User: How does a helical minibinder grip a site where greasy and aromatic side chains lie among charged ones? The target is the putative N-acetyltransferase YjaB from Rhodobacterales.

Target sequence: MSPSPARLRHVPQLAAILWSFTRDTPWLPQVRSRRTDLGLLTKVVRRGWVRLIRDGRGPAGFIARDGARVHAIYVHPRARGKGLGRLLLDDAKSCADRLELYVVQANKPARQFYAAQGFAEVSRSSGVGNDESLPDILMVWPPHKPAPEKAMT

Starting binder: SGEEKERFLKDRENIEKYSLKEVKELLQRAMRVALKYSGSLKEAWEFFEEQVKFMRRRLRKIKDKEKRKKALDLVTLAEIAFMFYLDLLEQNQQ

Expert: It has to cover the nonpolar patches without stranding a charge. Here the binder's fourth helix lies across the site, helped by the third. All structures and binding effects here come from computation, not experiment. Each trial makes swaps in the best binder so far, called the reference.

User: Binder Gln28 has no steady contact, while Asn92 touches target Val104 and hydrogen-bonds to Asn107. Does Q28V+N92L do anything to binding?

Expert: Yes, it is predicted to weaken it greatly, and no reliable pose emerges. Leucine cannot make that hydrogen bond, but either swap could be responsible.

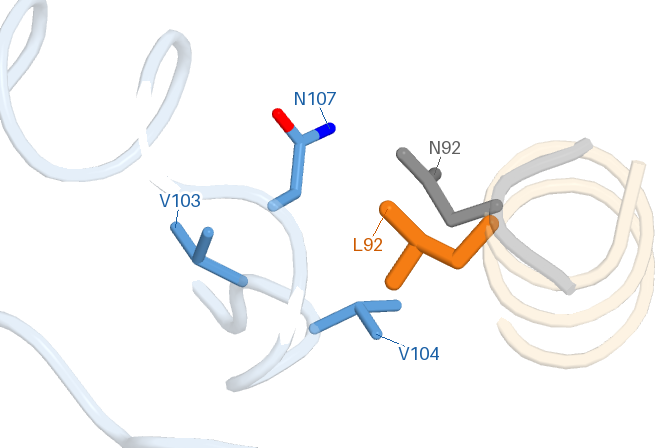
N92L overlaid on the reference pose near Val103, Val104 and Asn107, with the old side chain gray, the new one orange and target residues blue. Each close-up shows one of several predicted models, with close polar atoms joined by dashes; the description keeps to bonds found in a majority of the models.

User: Binder Leu77 rests against target Arg47 and Trp49. If the reference acquires Q28L+L77F, which way would binding move?

Expert: Sharply downward, most likely, with the binder's placement uncertain. A rigid ring may fit poorly at 77, though the pairing hides its separate effect.

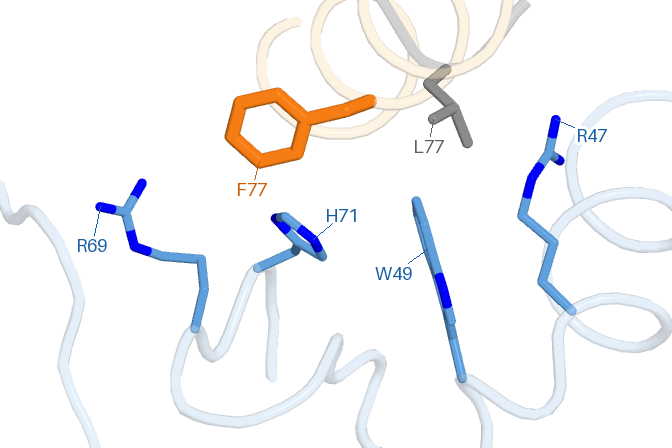
L77F near target Arg47, Trp49, Arg69 and His71.

User: Binder Lys42, on the third helix, lies against target Trp27, Gln30 and Val31. Would K42E be preferred over the reference?

Expert: No, the reference is predicted to bind far better, and the variant has no dependable pose. Glutamate is shorter and reverses the charge, which may disturb this loop contact in the present design.

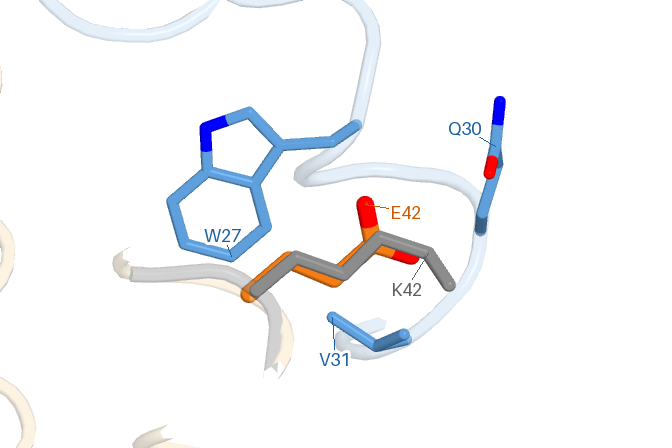
K42E overlaid on the reference pose near target Trp27, Gln30 and Val31.

User: Binder Trp45 touches target Val31 and Arg32 and hydrogen-bonds to Val31's backbone. Ala81 grazes target His71. Say what W45F+A81V does to the interaction.

Expert: It loosens the modelled interaction greatly, leaving no trustworthy pose. One swap shrinks a ring and the other adds branching, and this trial cannot separate them.

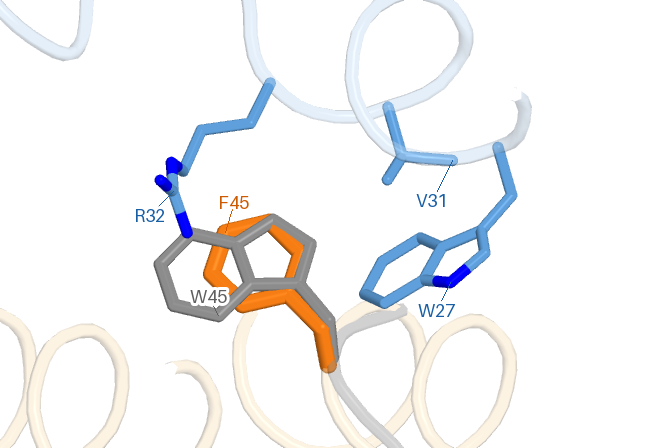
W45F overlaid on the reference pose near target Trp27, Val31 and Arg32.

User: Binder Lys36 brushes target Ser133, and Phe84 nestles among target Ala64, His71, Ala72 and Tyr74. Does K36H+F84D affect binding?

Expert: Yes, predicted binding falls steeply, without a settled pose. Burying a carboxylate in that largely nonpolar pocket is plausibly costly, although K36H may contribute.

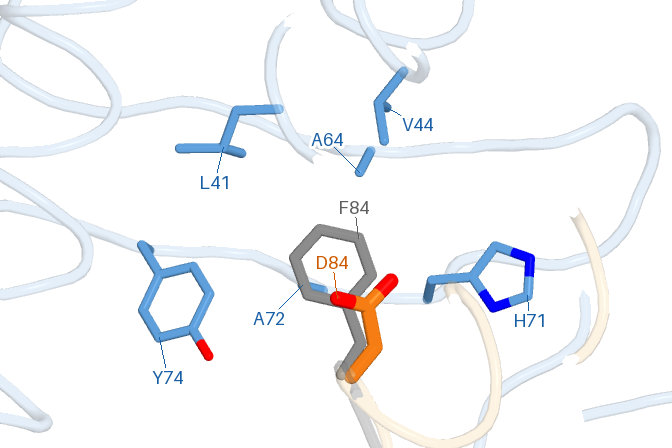
F84D overlaid on the reference pose near target Ala64, His71, Ala72 and Tyr74.

User: Binder Glu46 touches target Val31, while Ala78 has no steady partner. Where would E46W+A78M move binding?

Expert: Far downward, the prediction says, with no convincing arrangement. Both swaps add bulk, so crowding is possible at either position.

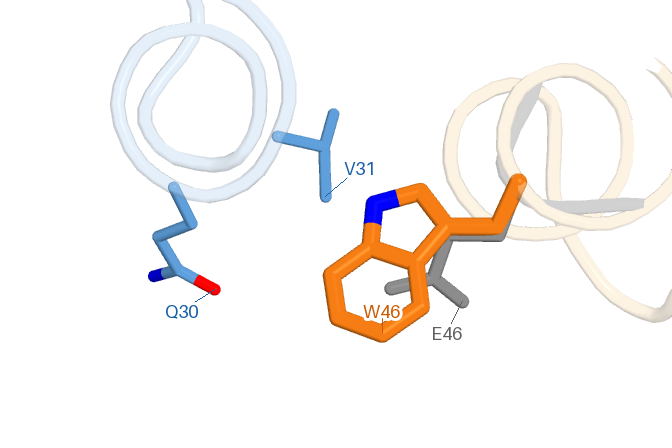
E46W overlaid on the reference pose near target Gln30 and Val31.

User: Would A78W alone, at that noncontacting alanine, be preferred over the reference?

Expert: No, the reference is expected to bind far better. The variant's pose is unreliable, and contacts don't explain why. Larger side chains here might disturb the binder's own helix packing.

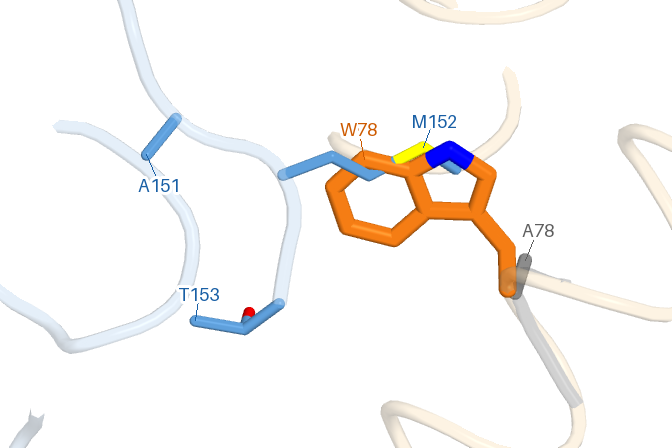
A78W near target Ala151, Met152 and Thr153.

User: What does W45F alone do, where the binder's tryptophan meets target Val31 and Arg32?

Expert: It greatly loosens the predicted interaction, with no firm pose, so it suffices for a loss without A81V. Phenylalanine offers less surface and lacks the ring NH, and either could matter.

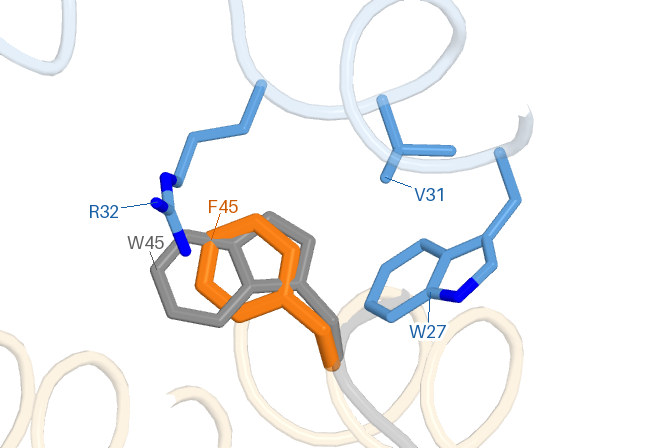
W45F overlaid on the reference pose beside target Trp27, Val31 and Arg32.

User: Binder Met83 lies against target Arg32 and Leu40, next to Phe84 in its pocket. Does M83L+F84W change binding?

Expert: Yes, computed binding is much weaker and the pose uncertain. Both remain hydrophobic, so shape may be the problem, whether leucine's branching or tryptophan's size.

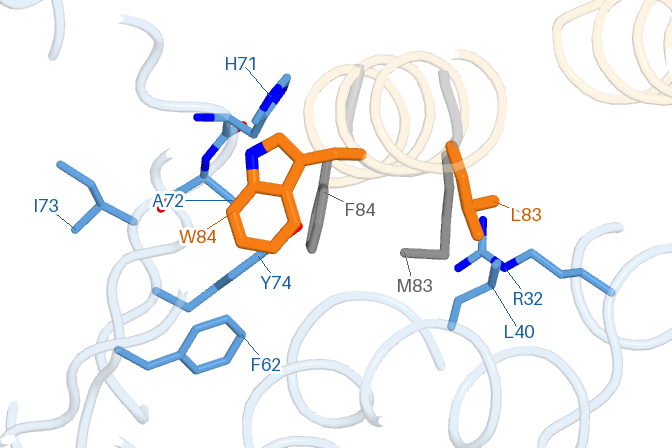
M83L+F84W overlaid on the reference pose near target Arg32, Leu40, His71 and Tyr74.

User: Suppose the reference acquires Q28K+F84E, changing the noncontacting glutamine and the pocket phenylalanine. Which way does binding go?

Expert: Steeply downward, most likely, with no credible pose. Like aspartate, glutamate probably suits the pocket poorly, but Q28K shares the suspicion.

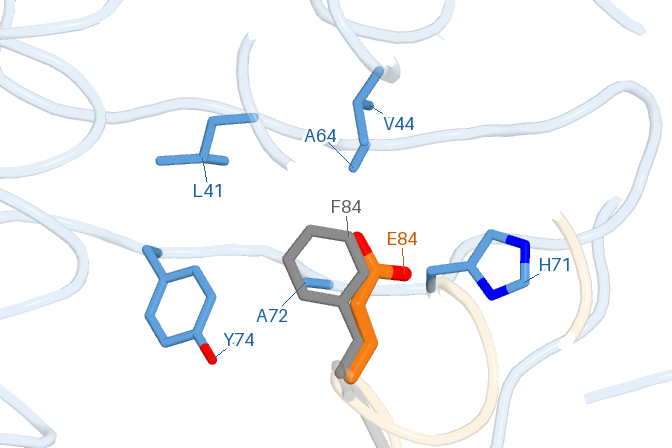
F84E overlaid on the reference pose near target Ala64, His71, Ala72 and Tyr74.

User: Binder Lys70 has no steady contact, and Ala81 only skims target His71. Would K70E+A81V be preferred?

Expert: No, the prediction strongly favors the reference, and the variant's placement is doubtful. Such sparse contacts don't explain it. Valine is a poorer helix former than alanine, but A81V is not isolated.

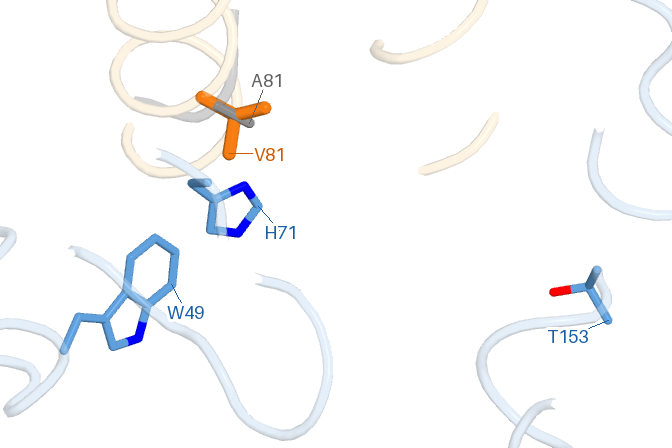
A81V near target Trp49, His71 and Thr153.

User: Say what Q28I alone does at the binder's noncontacting Gln28, on the second helix.

Expert: It loosens the modelled interaction greatly, yielding no reliable pose. No lost contact accounts for that, though it suggests hydrophobicity alone is not enough here.

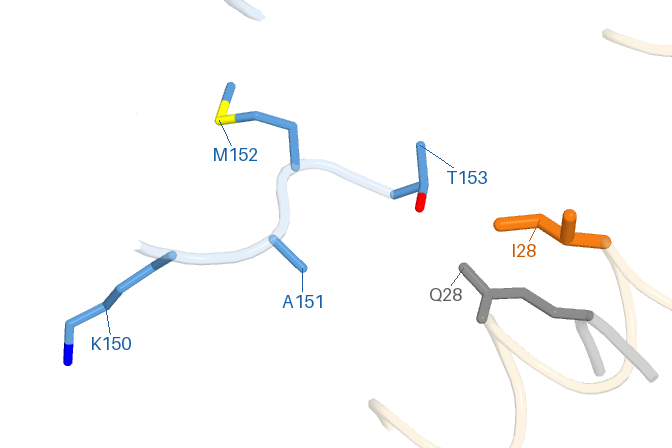
Q28I near target Lys150, Ala151, Met152 and Thr153.

User: Binder Trp45 hydrogen-bonds to target Val31's backbone. Does W45Y do anything to binding?

Expert: Yes, it is predicted to weaken it greatly, with the pose unresolved. Tyrosine can donate a hydrogen bond, but from a different position. Together with W45F, this suggests that tryptophan's size and shape matter.

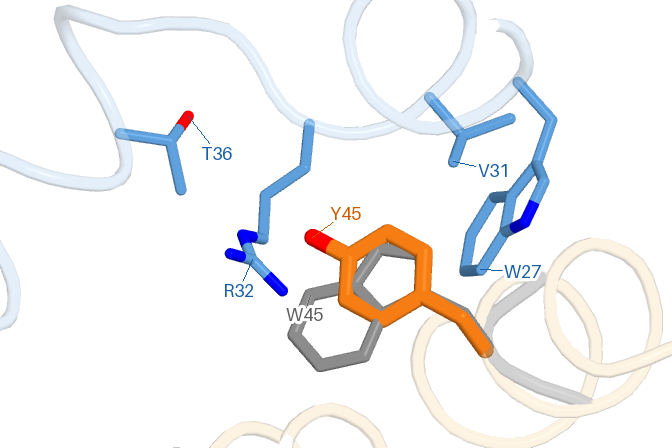
W45Y overlaid on the reference pose near target Trp27, Val31, Arg32 and Thr36.

User: If the reference acquires Q28W at that same noncontacting Gln28, where would binding move?

Expert: Strongly upward, most likely, and this becomes the reference. Trp28 reaches target Tyr102 and the pose shifts. Binder Asp73 and Thr76 now meet target Trp49, while Leu77 trades target Arg47 for Asp66. Hydrogen bonds from binder Tyr85 to target Asp136 and binder Asn92 to target Asn107 disappear. The broad ring may reach surface that the smaller replacements cannot.

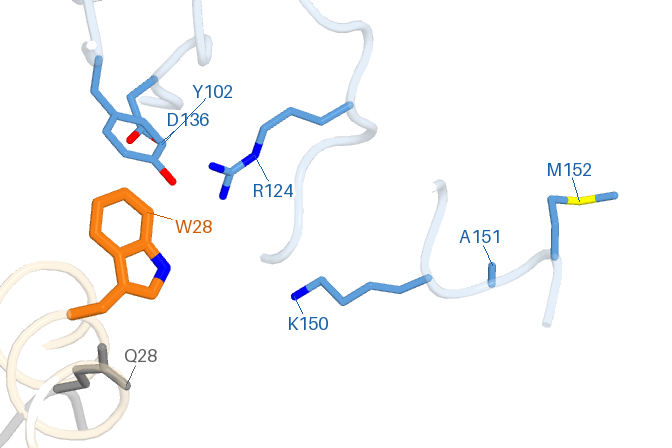
Q28W near target Tyr102, Arg124 and Asp136.

User: Binder Lys42 touches target Trp27, Gln30 and Val31, and Leu77 now touches target Trp49, Asp66 and His71. Would K42E+L77K be preferred over this reference?

Expert: Yes, it is predicted to bind better, and both swaps carry forward. Glu42 only brushes target Pro29, Gln30 and Val31. Lys77 keeps Trp49 contact, though near target Arg47's like charge.

The pose shifts again. Binder Leu41 moves from target Trp27 to Val31, Trp45 gains target Leu40, and Thr76 gains target Arg47, while binder Glu46 and Asp73 lose Val31 and Trp49 respectively. The repacking may explain the gain, but neither swap earns sole credit. K42E fared badly alone in the starting design, so its effect seems to depend on context.

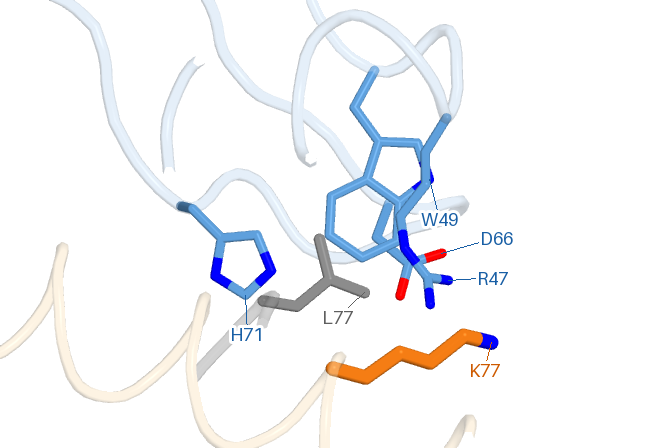
L77K near target Arg47, Trp49, Asp66 and His71.

User: Binder Glu4, on the first helix, has no steady contact. Phe84's pocket now includes target Val44. What does E4D+F84Y do?

Expert: It greatly loosens the predicted interaction, and no dependable pose remains. The pocket may lack room or a partner for a hydroxyl, though E4D cannot be excluded.

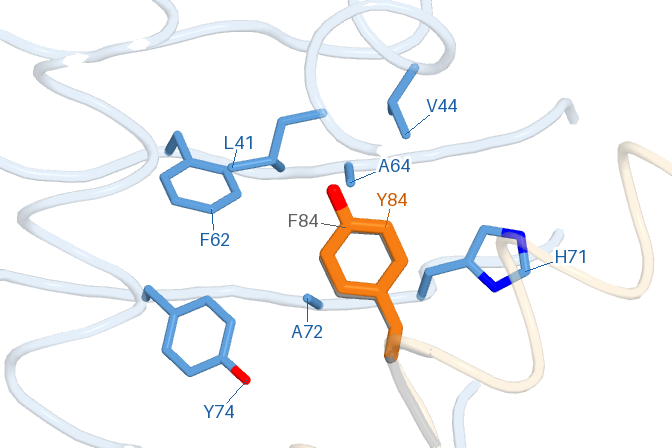
F84Y overlaid on the reference pose near target Val44, Ala64, His71 and Tyr74.

User: Binder Leu88 lies against target Tyr102 and Val104. Does L88T affect binding?

Expert: Yes, it weakens predicted binding, so the reference stays. Thr88 loses Tyr102 and only grazes Val104, and binder Asp87 loses target Thr22. Threonine is probably too short and polar to cover this patch.

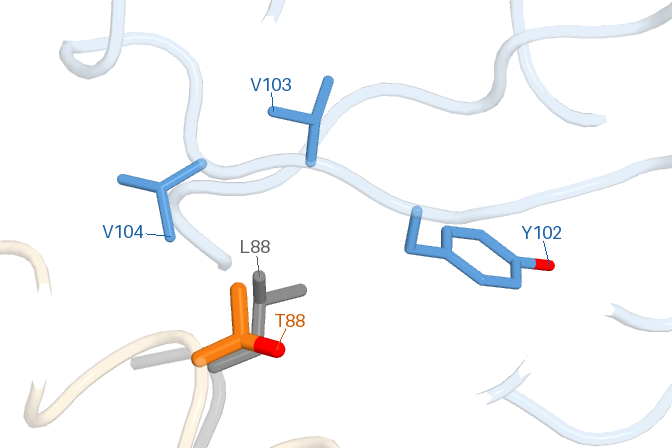
L88T near target Tyr102, Val103 and Val104.

User: Which design is best overall?

Expert: The one carrying Q28W+K42E+L77K, predicted to bind far better than the start, with a confidently modelled interface.

Final binder: SGEEKERFLKDRENIEKYSLKEVKELLWRAMRVALKYSGSLEEAWEFFEEQVKFMRRRLRKIKDKEKRKKALDLVTKAEIAFMFYLDLLEQNQQ

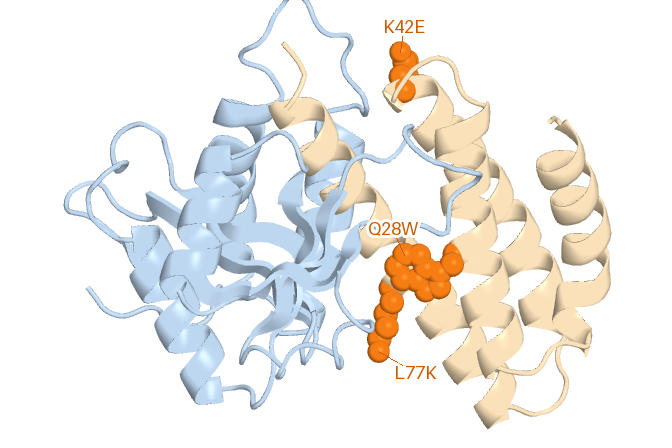
The final complex, with the target pale blue, the binder pale orange and side chains that differ from the start as orange spheres.

User: What does this target want from a binder?

Expert: The predictions favor a hydrophobic face on the binder's fourth helix: Ile80 against target Val44 and Trp49, Met83 against Arg32 and Leu40, Phe84 in the pocket by Ala64 and Tyr74, and Leu88 over Tyr102 and Val104. Around it, binder Asp73, Glu79 and Asp87 form salt bridges with target Arg47, Lys43 and Arg32. Binder Tyr85, Gln91 and Asn92 hydrogen-bond to target Asp136, Tyr74 and Asn107 in the final model.

They also favor tryptophan at binder positions 28 and 45, although the final model lists neither Trp28's Tyr102 contact nor Trp45's backbone hydrogen bond, so neither fully explains the preference. Glu42 and Lys77 are supported only as a pair alongside Trp28.

They disfavor smaller rings at 45, isoleucine at 28, bulk at 78 and a short polar residue at 88. Charged or larger residues at 84 also look unfavorable, though each comes paired with another swap.